Q: The target is the cytochrome c biogenesis thiol:disulfide interchange protein DsbE, from Acetobacteraceae.

Target sequence: MSPLRRRLLFGVPLAMAAVGGVGFYTILRRMQDNDYNPHTLPSPLIGKHPPTFALPGAPGFQGFSNTDLLSPPKPMLVNWFASWCAPCQEEAPMLHKLAASGITIWGIAYEDTPDALAAYLQNFGNPYQRLATDESGLTAINWGVYGVPETYFIDKTGIVRLRYPGALTKEVVQNRLMPLFKQYS

Starting minibinder: DKEERKEILRIMIGNAKFLIGRSEFKKSQLEEVVKKKNPYYILAKQLIRIFEKLIEIYEEIKEILEKKLAQ

Co-folded model of the target and the binder:
Amino acid sequence: MSPLRRRLLFGVPLAMAAVGGVGFYTILRRMQDNDYNPHTLPSPLIGKHPPTFALPGAPGFQGFSNTDLLSPPKPMLVNWFASWCAPCQEEAPMLHKLAASGITIWGIAYEDTPDALAAYLQNFGNPYQRLATDESGLTAINWGVYGVPETYFIDKTGIVRLRYPGALTKEVVQNRLMPLFKQYS
Amino acid sequence: DKEERKEILRIMIGNAKFLIGRSEFKKSQLEEVVKKKNPYYILAKQLIRIFEKLIEIYEEIKEILEKKLAQ
């Protein structure tokens, strides 16, 4: 307790690092106060098309834009990830299972480099049919993505029906994603 | 309630792991700047030290959350 508070007071000149640390502290306090509800932080994109964007493909991959998402032939997932992101690595086996079952997954690599991303795909495999890069992280801001992994469910009319902020687990897929695939098929 | 609290804790642990990974990635990029004889060598070294301290803080936060999840 004391070491964490001391470090926040004396050791952090970077605004982004301070914002991240304060964010975690605030969430912990809200859990203690019983005010925190994960359902009160919905994505503003629910019920809408993704915002306007166009992203280049990772080397060897086809990129994509918002117009590519306007009318997919079947419901699909957009997965925000990064090669340096441990929970993204943890969810990779679940993404492979979903892709193997015929679910379309398009990836967006967040603040990543071509070399690191290539090593990641070699080590963890490629579940993506298209893979774009958001090297600057500016597209993520417009989507409301401030951390990875995040997974968006997009129906056949290009409408976002779910945003899941965290690694996909068997329970999350069964309870949150599979019902949507059935409903919007 | 109890299952929902566990899901929230897992998401928060994931966010801590994300911040650790991002800090390590930024540190490795600064280490390349130091290797290339950049005239801002001293500034890059100070930024590396800042990221090292941030990693330490996020590791402590992660450990606290993991203990809470285990209870």

All structures and binding effects here are computed, and would need experiments to confirm them.

Round 1 changes binder Met12 to Trp and Gln29 to Lys in helix 1, and Ile50 to Thr and Ile61 to Leu in helix 2. What happens?

A: Met12 rests against target Ile27, Leu28 and Met31; the other three meet target Thr113 (faintly), Pro13 and Phe24, respectively. The variant ranks about level with the start, which remains the baseline. Trp12 trades target Leu28 for Tyr36 while Leu61 picks up Leu28, so hydrophobic contact may simply be redistributed.

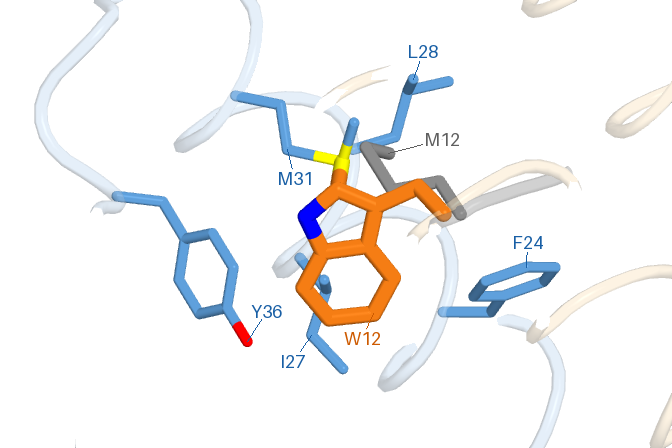
Met12 to Trp near target Ile27, Met31 and Tyr36, with the old side chain gray, the new one orange and target residues blue. Throughout, dashed lines are the polar contacts of just the one model drawn; the text follows the consensus of the predictions, so the two can differ.

Q: Round 2 makes Met12 to Leu, Leu19 to Val and Phe25 to His, all in helix 1. How does it fare?

A: Beyond Met12's patch, Leu19 touches target Phe24, and Phe25 lies against target Trp84 and Thr113. This design ranks far lower, with no reliable placement on the target. Shrinking or polarizing hydrophobic contacts together may be responsible.

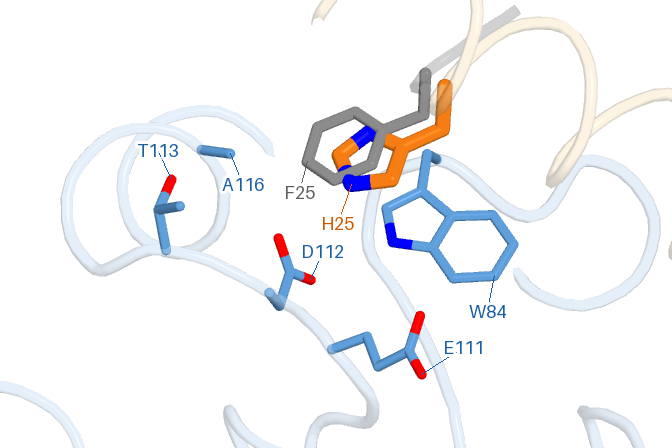
Phe25 to His beside target Trp84 and Thr113.

Q: And round 3, with Asp1 to Ser, Ile8 to Ala and Glu60 to Trp?

A: Only Ile8, in helix 1, has steady contacts, with target Tyr36 and Pro38. The variant outperforms the baseline in silico and replaces it. Ala8 keeps Pro38, Ser1 and Trp60 make no lasting contact, and the binder shifts. A smaller residue 8 might let it settle differently, but no mutation is isolated.

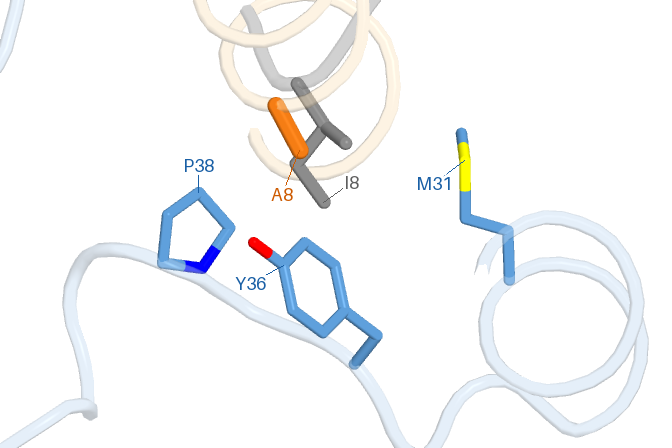
Ile8 to Ala near target Met31, Tyr36 and Pro38.

Q: Round 4 alters helix 2: Leu54 to Asn, Lys67 to Glu and Lys68 to Leu. The result?

A: Lys68 touches target Leu28; the others have no consistent partner. Predicted binding is much weaker, and the binding mode is uncertain. Contacts don't explain this, though polar Asn54 might disturb the binder's own packing.

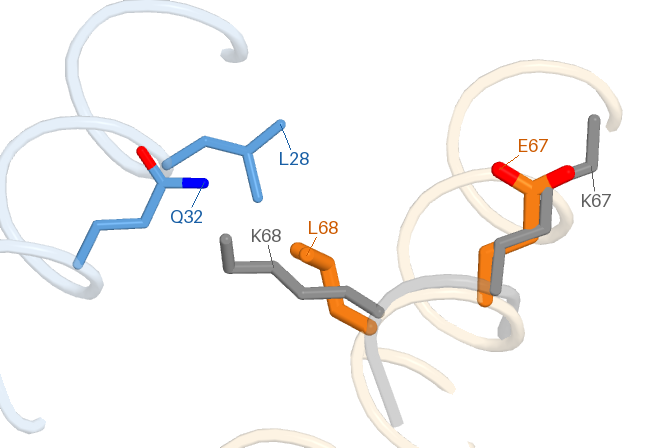
Lys68 to Leu and Lys67 to Glu, with target Leu28 and Gln32.

Q: What about round 5: Glu7 to Gly, Lys17 to His, Phe25 to Leu and Gln29 to Leu?

A: In helix 1, Glu7 hydrogen-bonds to target His39 and Tyr164 and pairs with Arg176, while Lys17 meets target Pro87 and Glu90. Phe25 covers target Trp84, Thr113 and Ala116, and Gln29 grazes Thr113. The design underperforms badly in silico and finds no dependable pose. Losing two salt bridges and an aromatic ring plausibly contributes.

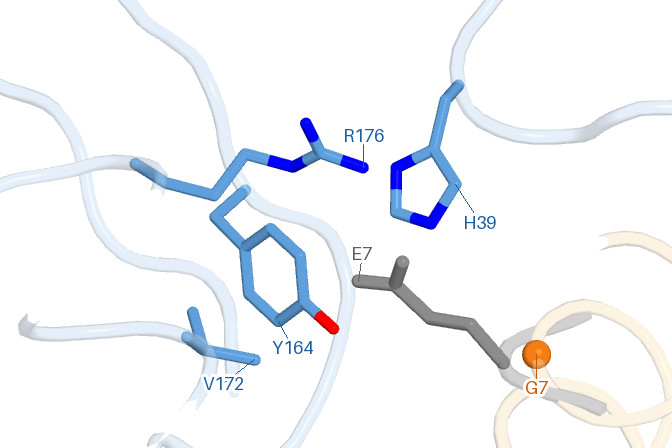
Glu7 to Gly, overlaid on the earlier pose, near target His39, Tyr164 and Arg176.

Q: Round 6 brings Arg22 to His, Arg49 to Met, Ile57 to Trp and Ile61 to Leu. What follows?

A: Arg22, in helix 1, lies on target Trp84 and forms a salt bridge with Glu111. In helix 2, Arg49 has no steady partner, Ile57 brushes target Ala17, and Ile61 meets target Phe24. The variant ranks far lower. His22 keeps Trp84 but only hydrogen-bonds to Glu111, and Trp57 gains target Gly20, Gly21 and Phe24. The lost charge pair may matter, as may Trp57's bulk.

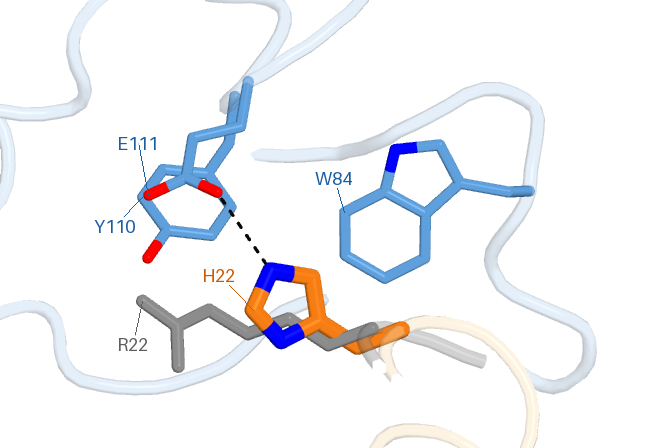
Arg22 to His beside target Trp84, Tyr110 and Glu111.

Q: How about round 7, with Glu7 to Asp, Phe18 to Leu, Arg22 to Asp and Leu54 to Arg?

A: Phe18, in helix 1, nestles among target Trp84, Tyr110, Gly147 and Val148. Glu7 and Arg22 hold their salt bridges, and Leu54 is off the interface. The design is predicted to bind far more weakly, without a credible complex. Asp22 could repel target Glu111, among several possible causes.

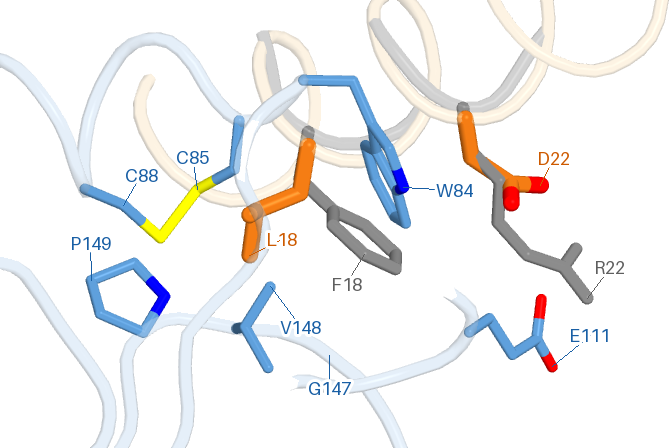
Phe18 to Leu and Arg22 to Asp, overlaid on the earlier pose, near target Trp84, Glu111 and Val148.

Q: Round 8 tries Glu7 to Ala, Ala8 to Leu and Ile11 to Arg. Where does it rank?

A: Alongside Glu7's polar network, Ala8 touches target Pro38, and Ile11 touches target Pro38 and His39. It ranks far lower, and its position is unresolved. Alanine cannot sustain that network, and the larger neighbors may crowd the target loop.

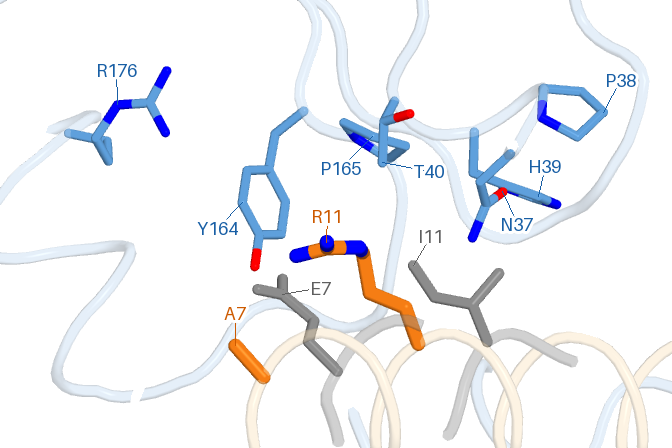
Glu7 to Ala and Ile11 to Arg near target Pro38, His39 and Tyr164.

Q: And Lys17 to Tyr, Arg22 to Gln and Ile61 to Val in round 9?

A: Their partners include target Glu90, Glu111 and Phe24, respectively. The variant strongly underperforms in silico, with no trustworthy pose. Removing two positive charges that face glutamates is a likely cause.

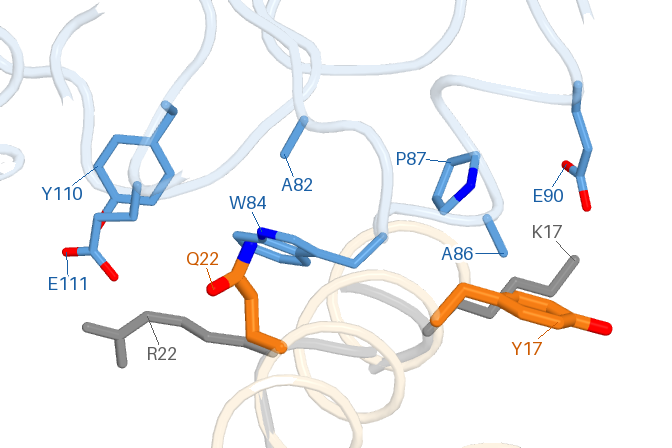
Arg22 to Gln and Lys17 to Tyr, overlaid on the earlier pose, near target Trp84, Glu90 and Glu111.

Q: Round 10 makes Arg10 to Ala, Phe18 to Met and Glu56 to Pro. What happens?

A: Only Phe18 engages the target, at the site around Trp84. This design is predicted to bind more tightly and becomes the baseline. Met18 keeps target Trp84, Gly147 and Val148, exchanging Tyr110 for Pro87. Flexible methionine may fit better, although Ala10 and Pro56, still without steady contacts, could act through the binder's shape.

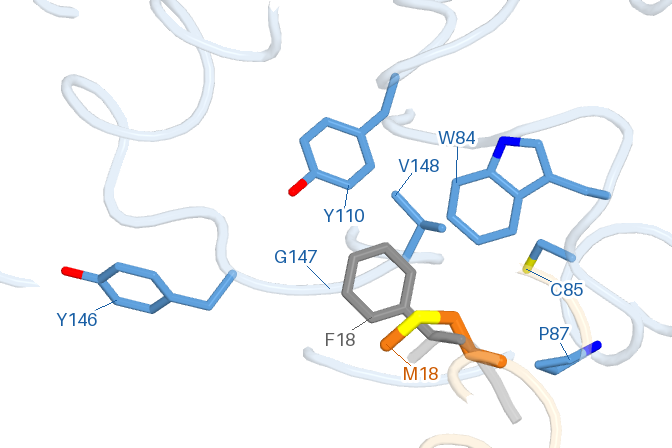
Phe18 to Met among target Trp84, Pro87, Tyr110 and Val148.

Q: What of round 11: Leu9 to Tyr, Lys17 to His and Met18 to Asn?

A: Binder Leu9, in helix 1, touches target Met31, Lys17 pairs with target Glu90, and Met18 fills the site just described. The variant ranks far lower. Tyr9 keeps Met31, His17 meets target Ala86 and Pro87 instead, and Asn18 hydrogen-bonds to the backbone of target Val148. Glu7 also loses target Arg176. The new polar contacts probably cannot repay the lost salt bridges and hydrophobic packing.

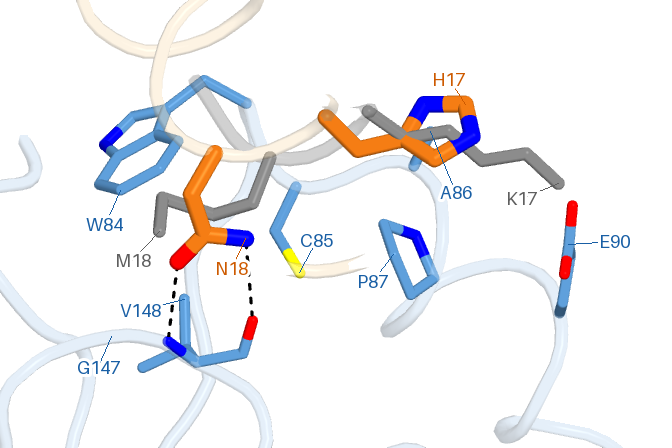
Met18 to Asn and Lys17 to His near target Trp84, Pro87, Glu90 and Val148.

Q: Round 12 has Lys17 to Glu, Leu65 to Tyr and Lys68 to Glu. How does it compare?

A: The old residues contact target Glu90, Phe24 and Leu28, respectively. The design underperforms the baseline in silico. In helix 2, Tyr65 adds target Leu28 and Glu68 hydrogen-bonds to target Gln32, but Glu17 sits close to target Glu90. That repulsion may outweigh the gains.

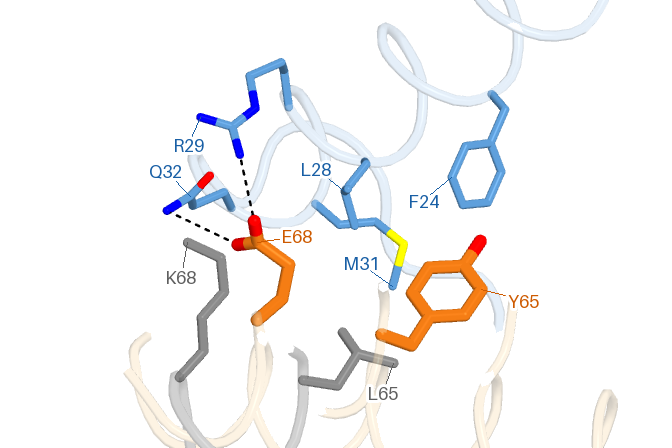
Leu65 to Tyr and Lys68 to Glu beside target Phe24, Leu28 and Gln32.

Q: And round 13, with Glu4 to Lys, Glu7 to Pro and Leu9 to Phe?

A: Glu4 touches target His39, Glu7 engages target His39, Tyr164 and Arg176, and Leu9 meets target Met31. Predicted binding is far weaker, with no clear docking arrangement. Proline removes Glu7's carboxylate and may distort helix 1.

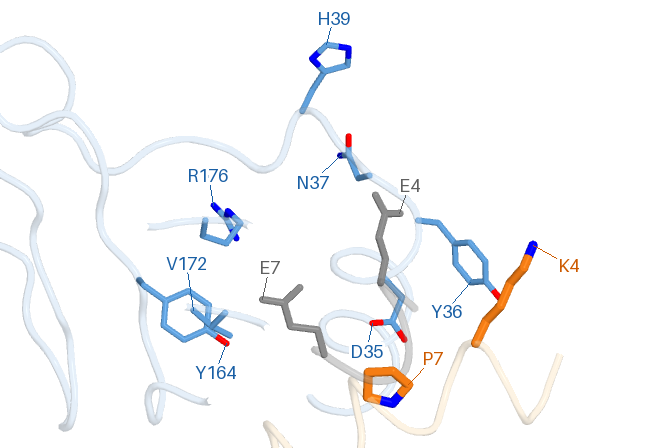
Glu7 to Pro and Glu4 to Lys near target His39, Tyr164 and Arg176.

Q: Round 14 combines Lys17 to Glu, Arg22 to His, Gln46 to Arg and Lys68 to Leu. The outcome?

A: Lys17 and Arg22 pair with the target's glutamates, while Gln46 and Lys68, in helix 2, touch target Phe10 and Leu28. The variant ranks far lower and cannot be placed reliably. Disrupting both charge pairs is the likeliest explanation.

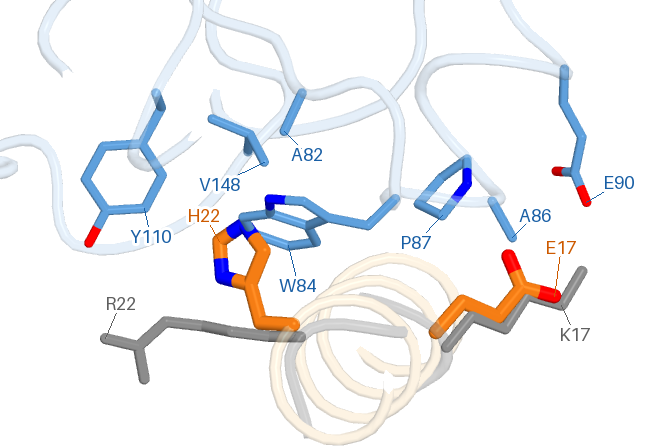
Arg22 to His and Lys17 to Glu, overlaid on the earlier pose, near target Trp84 and Glu90.

Q: Round 15 combines Tyr40 to Gly, Gln46 to Arg, Ile61 to Met and Lys68 to Leu. How does it fare?

A: Tyr40, in a loop, has no stable contact; the others meet target Phe10, Phe24 and Leu28, respectively. The design ranks higher and becomes the baseline. Met61 keeps Phe24, Arg46 and Leu68 only graze target Met1 and Leu28, and binder Ile64 gains Leu28. These contacts give no clear cause, but tolerance of Arg46 and Leu68 suggests that other mutations drive the losses in rounds 4 and 14.

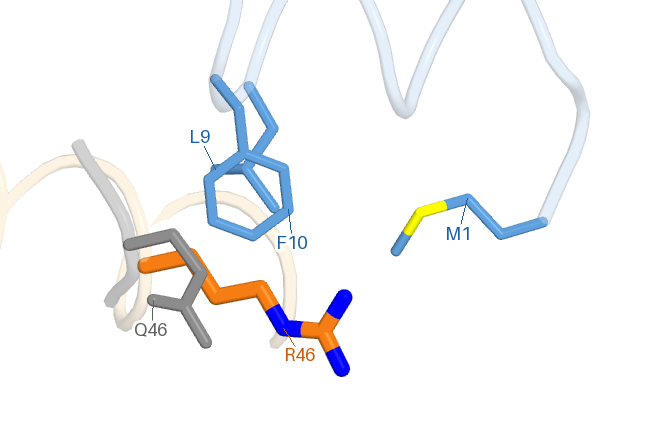
Gln46 to Arg near target Met1, Leu9 and Phe10.

Q: What about Ala8 to Tyr, Arg46 to Ala and Leu68 to Ile in round 16?

A: All three make only glancing contacts, Ala8 with target Met31, Tyr36 and Pro38. Predicted binding is essentially unchanged, so the baseline stays. Tyr8 leans on target Ile27 and Tyr36, Ala46 has no steady partner, and Ile68 skims target Leu28. Position 8 apparently need not be small.

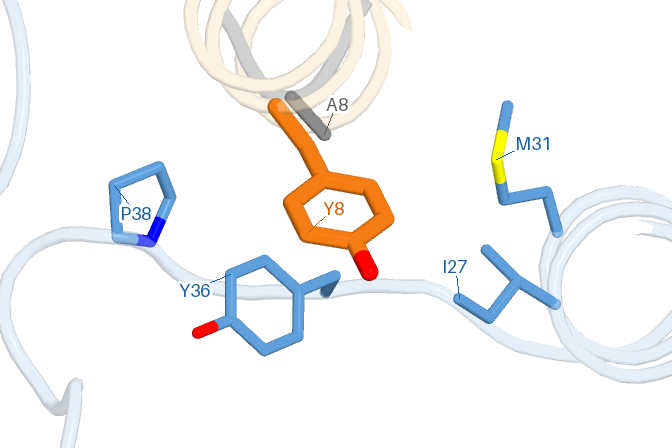
Ala8 to Tyr beside target Ile27 and Tyr36.

Q: Round 17 makes Lys17 to Ile, Leu54 to Lys and Trp60 to Tyr. What follows?

A: Lys17 pairs with target Glu90, while Leu54 and Trp60 brush target Ala17 and Phe24. The variant underperforms sharply in silico, leaving no convincing pose. Losing the salt bridge and charging a hydrophobic position could both hurt.

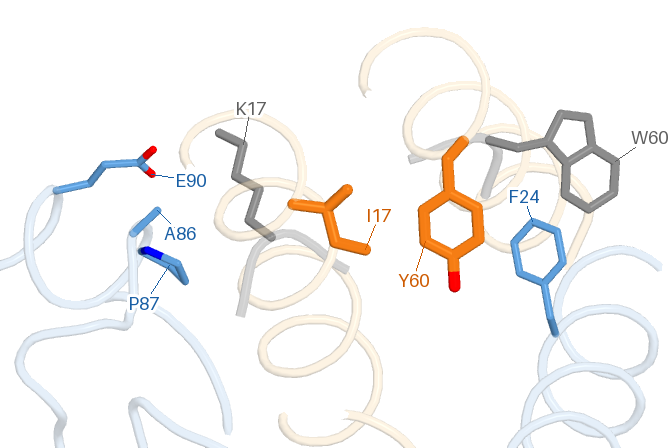
Lys17 to Ile and Trp60 to Tyr, overlaid on the earlier pose, with target Phe24 and Glu90.

Q: And round 18: Arg5 to Tyr, Arg22 to Gln and Phe25 to Met?

A: Arg5, in helix 1, grazes target Met31 and Asn34. Arg22 holds target Trp84 and Glu111, and Phe25 covers target Trp84, Asp112, Thr113 and Ala116. The design is predicted to bind much more weakly, with its placement uncertain. Giving up both the charge and the ring beside Trp84 may explain it.

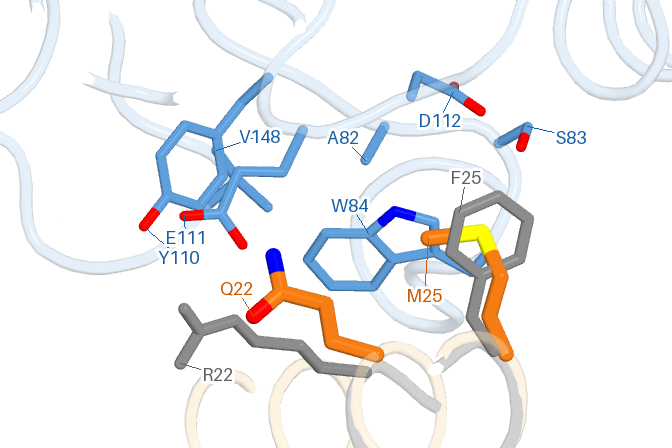
Phe25 to Met and Arg22 to Gln, overlaid on the earlier pose, near target Trp84, Glu111 and Asp112.

Q: Which design is best overall?

A: The round 15 design, which also carries the mutations from rounds 3 and 10, ranks far higher than the start and has a confidently predicted interface.

Its sequence: SKEERKEALAIMIGNAKMLIGRSEFKKSQLEEVVKKKNPGYILAKRLIRIFEKLIPIYEWMKEILEKLLAQ

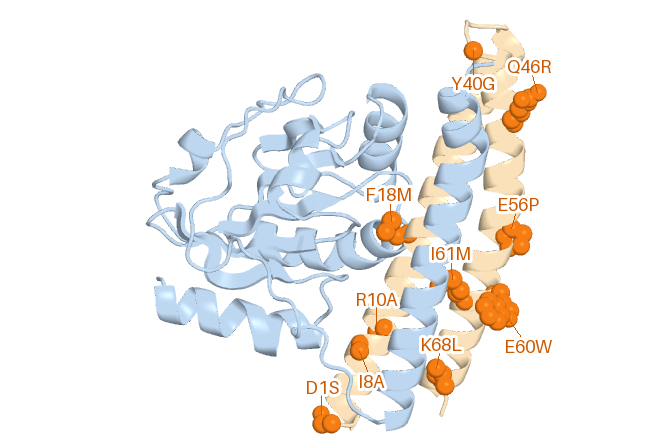
The final complex, with the target pale blue, the binder pale orange and side chains that differ from the start as orange spheres.

Q: What does this target want from a binder?

A: The predictions favor matched charges along helix 1: Glu7 for target Arg176 and Tyr164, Lys17 for target Glu90, and Arg22 and Lys26 for target Glu111. Around target Trp84, they favor hydrophobic Met18 and aromatic Phe25. Nonpolar binder residues Leu9, Met12, Met61, Ile64 and Leu65 cover target Phe24, Ile27, Leu28 and Met31, while binder Leu43 and Ile50 meet target Leu9 and Pro13. Binder positions 8, 46 and 68 look permissive.

The predictions disfavor replacing Glu7, Lys17, Arg22 or Phe25, or making binder positions 18 or 54 polar. Every round changes several residues, so these preferences are inferred from recurring patterns.